The target was a putative gamma-glutamylcyclotransferase from Actinocorallia.

Target sequence: MPDLFVYGTLRFPEILEALLGRVPRLSPASADGWRVAALPGLAYPGLVRAEGRAEGLVVEGLAEAELEILHAYEDDDYTVETVPLTDGRRALAYVWRHAALPDAWDPAAFDVAAWVPVCVAFRAELPRDRAPREAG

Starting minibinder sequence: MSVREEVRELLRNNGYSEDEIERVMKILKRFRKRIRRLRERHRKGANGEEIEREIWRLRFRLRRRGMPPEDVIEKIISILLSSDDDD

Predicted complex (target, then binder):
């Protein structure tokens, strides 16, 4: 299963817990040639190409079904790209498709507690094939 | 009244600015096209699970943009599903 580089709302264990029902293994990571940008009128950020370094985490050990949940969560405002990390790993990342602000997004300013209910509702309201794809 | 006009009127009546309304309408444009296509396939015998998934995606997208209260989101969805207007 591929590793996933997260830099925005998914970098928070509370958000991963709300979406997946567990906190996967997380390790610090960075990507050169990218930045974590503030977005016009949005509380969440986007990853865009730029001189510099994007800071984040790698999410390890995702099952295919879990990755599908995260793809749906980020939806079609992001594309999925493979990004080389500064420690030599390669990971999937959600790259922003639209215009971004020149400002950096500040993860310390993000109101995680206010976002958790959004993620709980997202997970709870999955479509008709909402029976978990469980082993067995 | 067209789907576009109904949704704009709903949002104005709920105190949204013209800038906010246009951001919502941009979201709805793509979802409306996709949902209409999926409904046509459903009328031809395909199951409705893709329609349910698209509605769920739309609900979440609106929720992420700060479209409370929930009843406004449900009214938008209802308008979208009950009309065949194509802009």
């Amino acid at each position: 299963m591929p590793d996933l580089f997260v830099y925005g709302t998914l970098r928070f264990p509370e958000i991963l817990e709300a979406l997946l029902g567990r906190v996967p293994r997380l390790s610090p990571a960075s990507a050169d040639g990218w930045r974590v940008a503030a977005l016009p009128g949005l509380a969440y950020p986007g990853l865009v190409r730029a001189e510099g370094r994007a800071e984040g985490l790698v999410v390890e050990g995702l099952a295919e079904a879990e990755l599908e949940i995260l793809h749906a969560y980020e939806d079609d405002d992001y594309t999925v790209e493979t990004v080389p990390l500064t420690d030599g790993r390669r990971a999937l990342a959600y790259v922003w498709r639209h215009a971004a602000l020149p400002d950096a997004w500040d993860p310390a300013a993000f109101d995680v507690a206010a976002w958790v209910p959004v993620c709980v509702a997202f997970r709870a309201e999955l479509p008709r094939d909402r029976a978990p794809r469980e082993a067995g | 009244m067209s789907v576009r006009e109904e949704v704009r009127e709903l949002l104005r009546n709920n105190g949204y600015s013209e800038d906010e309304i246009e951001r919502v309408m941009k979201i709805l444009k793509r979802f409306r096209k996709r949902i209409r296509r999926l409904r046509e396939r459903h009328r031809k015998g395909a199951n409705g699970e893709e329609i349910e998934r698209e509605i769920w995606r739309l609900r979440f997208r609106l929720r992420r943009r700060g479209m409370p209260p929930e009843d406004v989101i449900e009214k938008i969805i209802s308008i979208l599903l009950s009309s065949d207007d194509d802009d």

All structures here were modeled rather than measured, so every effect on binding is a prediction.

The first variant combined E49D and F60L, both in helix 3 of the binder, and was predicted to bind worse than the starting design. E49 had formed a salt bridge with target R128, while F60 had rested against target Y73, V118 and F122. The variant could not be placed reliably on the target. Both replacements reduced side-chain size, so either a shorter acid or a missing aromatic ring may have been responsible.

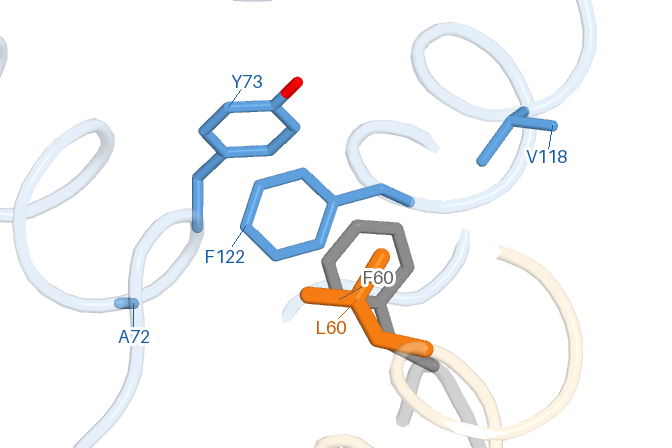
Binder replacement F60L, with the old side chain in gray, the new one in orange and target A72, Y73, V118 and F122 in blue. Throughout, dashed lines are the polar contacts of just the one model drawn; the text follows the consensus of the predictions, so the two can differ.

E52Y and R61Y, again made in helix 3 of the starting design, gave a predicted loss. E52 had no lasting contact, but R61 had formed salt bridges with an acidic target loop, D75, D76 and D77. No dependable complex emerged, plausibly because a neutral tyrosine could not supply the positive charge that complemented this loop.

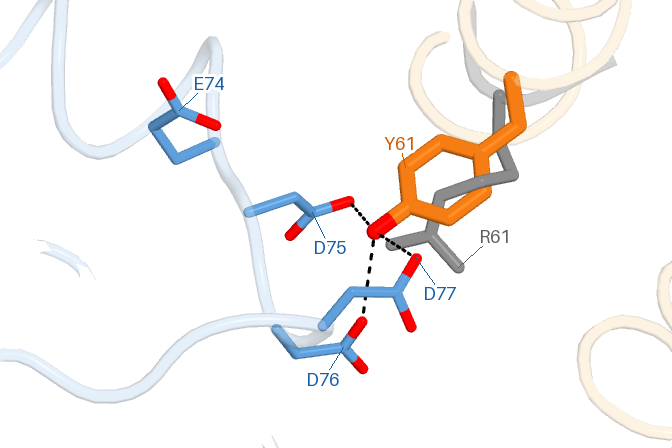
Binder replacement R61Y beside target E74, D75, D76 and D77.

Pairing R64F with R65K, farther along helix 3, left predicted binding about the same. R64 had lain against target Y44 and W115 and hydrogen-bonded to the backbone of target Y73. F64 instead met a hydrophobic patch of target Y73, W115, V118, C119 and F122. K65 kept the contact with target L42, adding a hydrogen bond to Y44 and a salt bridge with D77. The new interactions may simply have balanced those given up, and the starting design was retained.

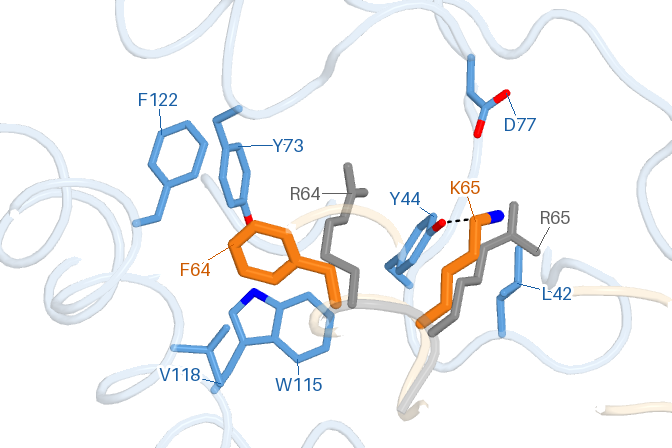
Binder replacements R64F and R65K with target L42, Y44, Y73, D77, W115, V118 and F122.

At the same positions, R64Q and R65L were predicted to impair binding. The arginines had reached target L42, Y44, Y73 and W115, whereas the new contacts were uncertain. Unlike the preceding pair, this one offered neither a positive charge nor an aromatic ring, which might explain the difference.

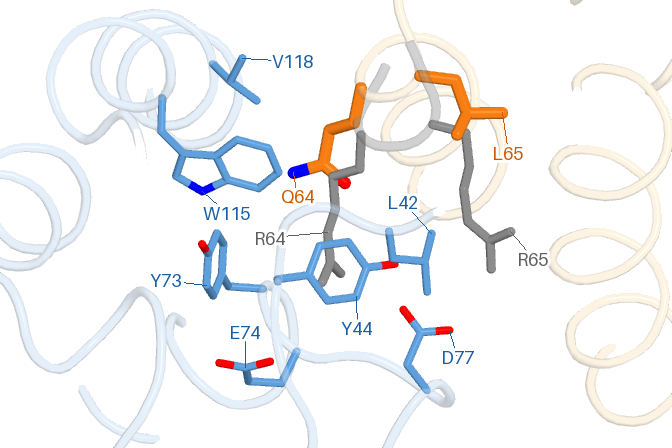
Binder replacements R64Q and R65L near target L42, Y44, Y73 and W115.

The single replacement W56F in helix 3 produced a large predicted gain and became the best design so far. The tryptophan had contacted target A72, F122, E125, L126 and P127, with a hydrogen bond to the E125 backbone. Phenylalanine gave up that bond and the A72 contact but kept the rest. The contacts alone did not explain the gain, although the smaller ring may have fitted this largely nonpolar site more comfortably.

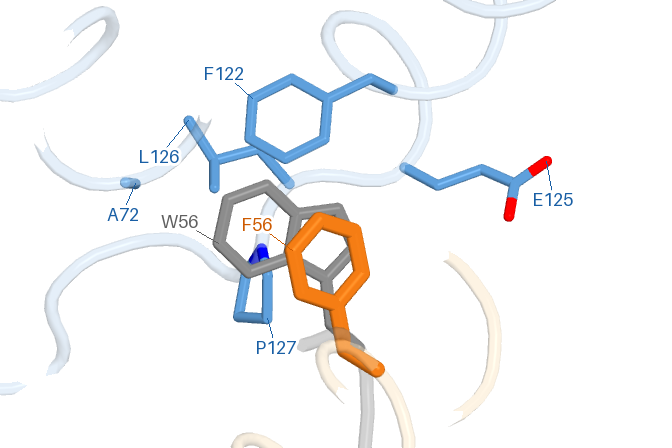
Binder replacement W56F among target A72, F122, E125, L126 and P127.

On this new background, a variant carrying E49D and F56L was predicted to bind far worse. E49 had by now been touching target R130, and F56 had covered target F122, E125, L126 and P127. Modeling found no clear binding arrangement. Leucine may have lacked the flat face suited to the phenylalanine and proline rings, though E49D could also have contributed.

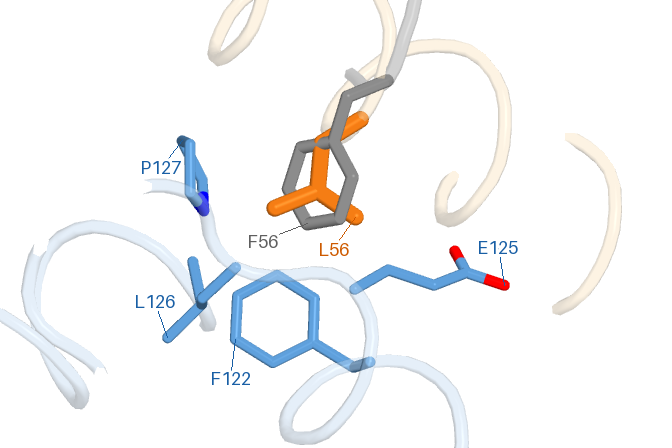
Binder replacement F56L with target F122, E125, L126 and P127.

F60H together with R65Q was predicted to improve binding, and both were carried forward. In the best design so far, F60 had contacted only target F122. H60 preserved that contact, leaned against target Y73 and hydrogen-bonded to its backbone. Q65 merely brushed target L42, against which the arginine had packed, and binder R63 gained a contact with target A121. A ring able both to pack and to hydrogen-bond was a plausible source of the gain, but neither replacement was tested alone.

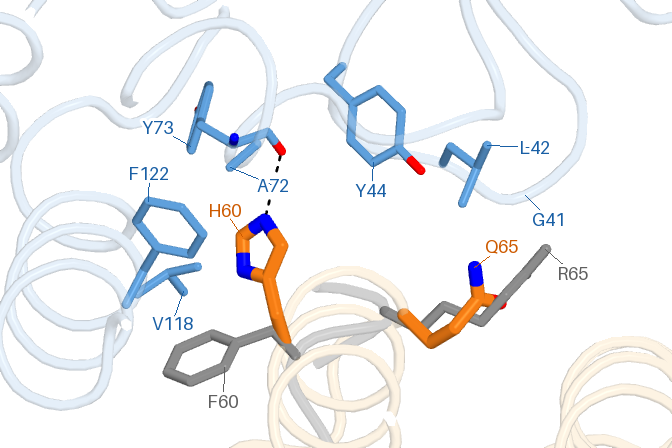
Binder replacements F60H and R65Q near target G41, L42, Y44, Y73 and F122.

R30H in helix 2 and R64K in helix 3 brought a predicted gain and were also kept. R30, originally paired with target D76 and D77, had by this stage only grazed D77, and H30 made no persistent contact. K64 stayed against target Y44 and W115 but lacked the arginine's hydrogen bonds to the target backbone at Y73 and E74 and its salt bridge with E74. The improvement therefore had no evident explanation in the contacts.

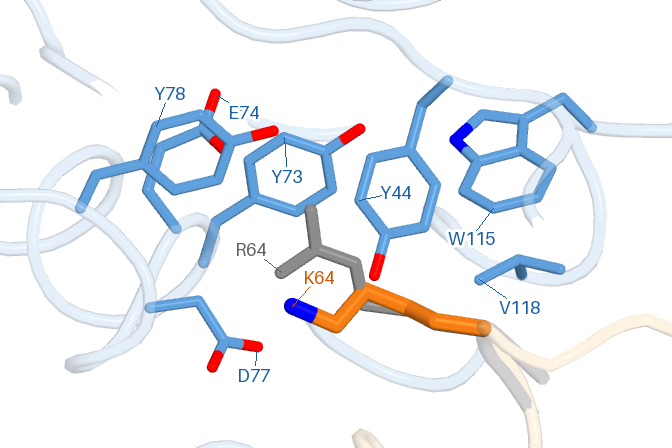
Binder replacement R64K with target Y44, Y73, E74 and W115.

The next variant, R23Q in helix 2 with R59N in helix 3, was predicted to bind worse and was set aside. Position 23 touched target G41 both before and after, and position 59 remained at the fringe of target E125. With these contacts unchanged, one possible cause was the removal of positive charge from a binder facing an acidic surface.

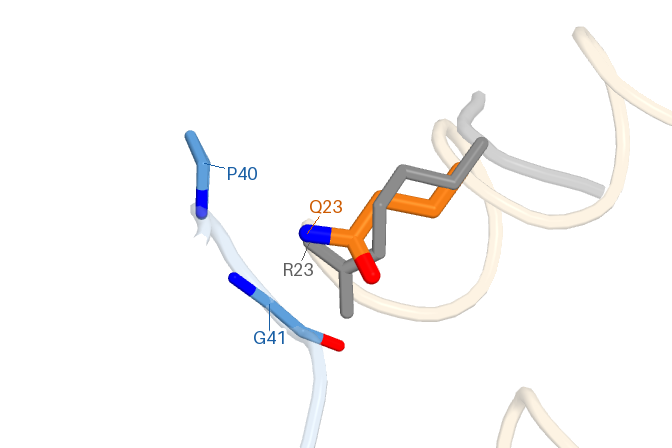
Binder replacement R23Q beside target P40 and G41.

R59W with Q65E led to a large predicted loss. R59 had made only glancing contact with target E125, as had Q65 with target G41 and L42, yet the variant had no well-defined position on the target. Both replacements made the binder more negative, which may have weakened its attraction to the acidic site. The bulk of tryptophan could also have interfered.

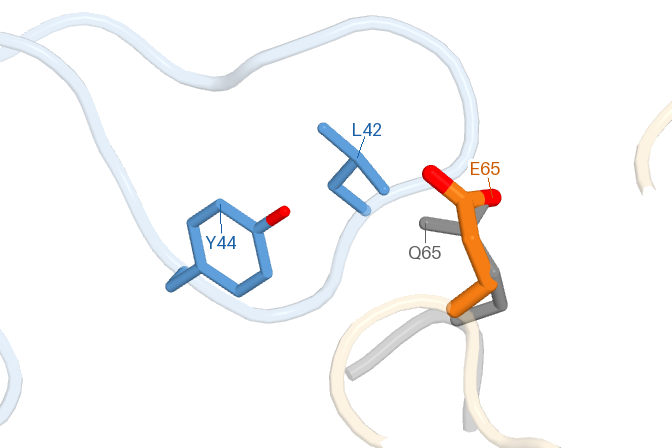
Binder replacement Q65E near target L42 and Y44.

Combining R63Y with the reversion K64R was predicted to impair binding severely. R63 had rested on target A121 and formed a salt bridge with E125, whereas Y63 found no steady partner. R64 recovered its polar contacts with target Y73 and E74 and still touched Y44, but no longer W115. Losing the E125 salt bridge was a likely cost, although the reversion may have shared the blame.

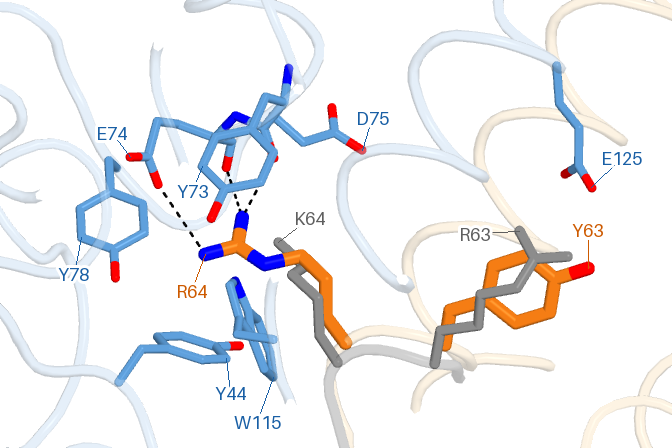
Binder replacements K64R and R63Y with target Y44, Y73, E74, W115 and E125.

A variant with F56Q and R61F was predicted to bind far worse than the best design so far. F56 had occupied the site around target F122 and P127, and R61 had engaged target D75 to D77. The new contacts could not be established, but the chemistry suggested a mismatch at each position: a polar amide for a mostly nonpolar site, and an uncharged ring for an acidic loop.

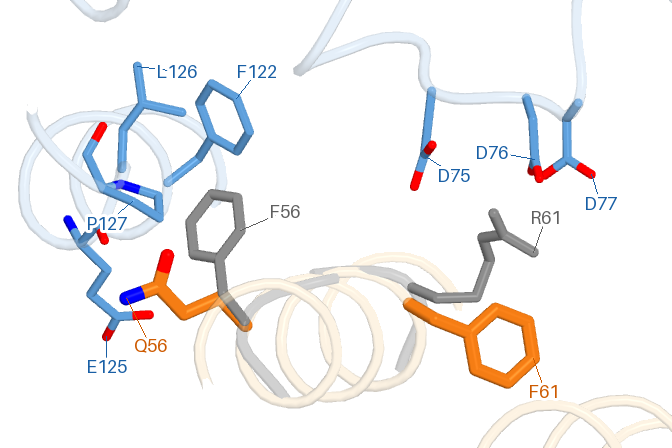
Binder replacements R61F and F56Q, overlaid on the earlier design's pose, with target D75 to D77, F122 and E125 to P127.

R63H and K64V together caused a large predicted loss. R63 had paired with target E125, K64 had lain along target Y44 and W115, and without them the binder's placement was uncertain. The shorter, largely uncharged side chains probably could not reproduce the reach or the electrostatic attraction of the originals.

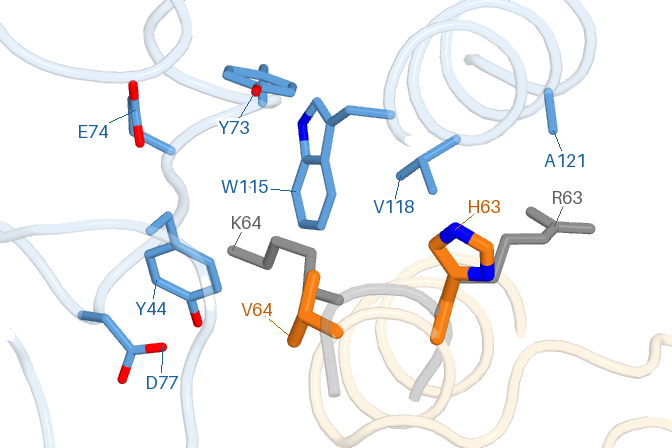
Binder replacements K64V and R63H, overlaid on the earlier design's pose, near target Y44, W115, V118 and A121.

On its own, R57Y in helix 3 was predicted to impair binding greatly. The arginine's salt bridges with target D75 and D76 gave way to a tyrosine contact with target A72. Binder K64 and R34 picked up salt bridges with D75 and D76, respectively, but apparently did not compensate. Because the replacement was isolated, it gave the clearest evidence that the acidic loop favored a positive charge delivered from this position.

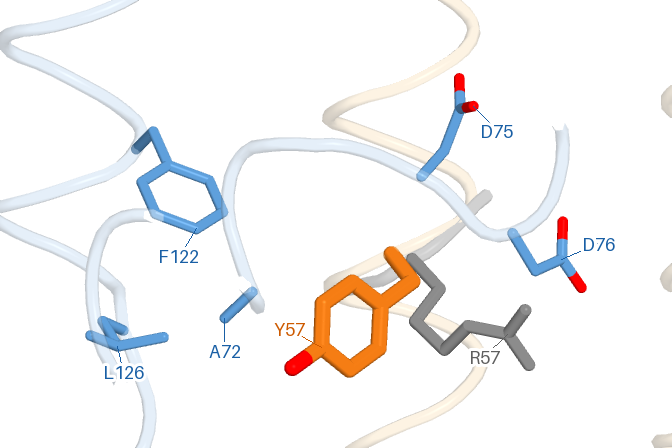
Binder replacement R57Y with target A72, D75, D76, F122 and L126.

A variant combining E6Q in helix 1, Y16V in a loop, L28V in helix 2 and E49R in helix 3 was predicted to bind better and became the best design so far. None of these positions held a steady target contact before or after, so the interface offered no direct explanation. E6Q and E49R made the binder more positive, and the valines might have adjusted its own fold, but their effects could not be separated.

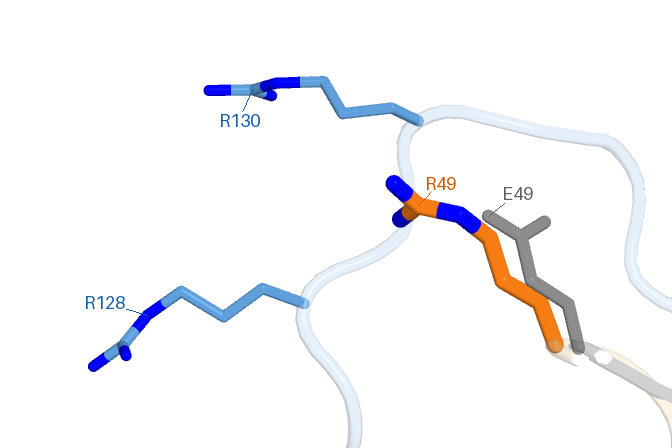
Binder replacement E49R with target R128 and R130.

R49E, R59A, R63Q and K64I, all in helix 3, amounted to a large predicted loss. R49 and R59 had made little or no contact, whereas R63 had engaged target A121 and E125, and K64 target Y44 and W115. No trustworthy complex was obtained. Every replacement removed a positive charge, so weaker overall attraction may have compounded any local disruption.

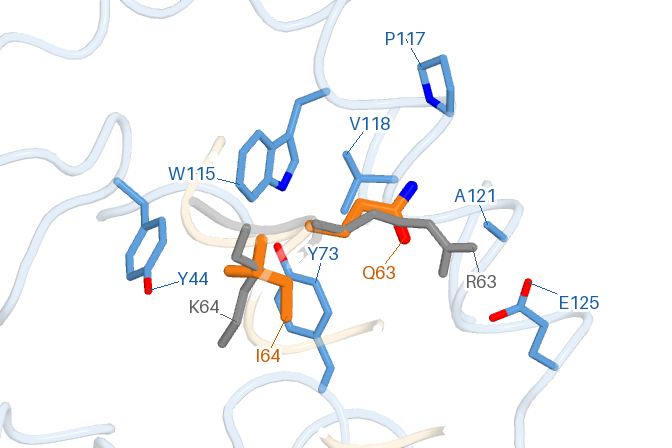
Binder replacements K64I and R63Q, overlaid on the earlier design's pose, with target Y44, W115, A121 and E125.

The best design overall carried E6Q, Y16V, L28V, R30H, E49R, W56F, F60H, R64K and R65Q. Its interface was modeled with confidence, and it was predicted to bind far better than the starting design.

Final minibinder sequence: MSVREQVRELLRNNGVSEDEIERVMKIVKHFRKRIRRLRERHRKGANGREIEREIFRLRHRLRKQGMPPEDVIEKIISILLSSDDDD

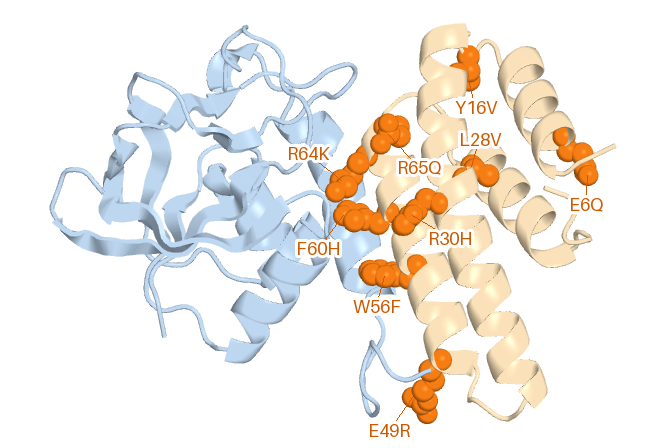
The final complex, with the target in pale blue, the binder in pale orange and side chains that differ from the start as orange spheres.

For this target, the predictions favored a binder helix presenting compact aromatic rings among long, positively charged side chains. Binder position 56 did best with phenylalanine against target F122, L126 and P127, clearly outperforming tryptophan, while variants with leucine or glutamine there fared poorly. Binder R57 and R61 supplied the charge for target D75 to D77, and binder R63 did so for target E125. Binder H60, hydrogen-bonded to the backbone of target Y73, and binder K64, lying against target Y44 and W115, completed the interface.

The predictions disfavored aromatic rings in place of the arginines at 57, 61 and 63, and generally disfavored reducing the binder's positive charge, even at the edge of the interface. Only W56F and R57Y were examined singly, so the preferences for phenylalanine at 56 and arginine at 57 were the best supported.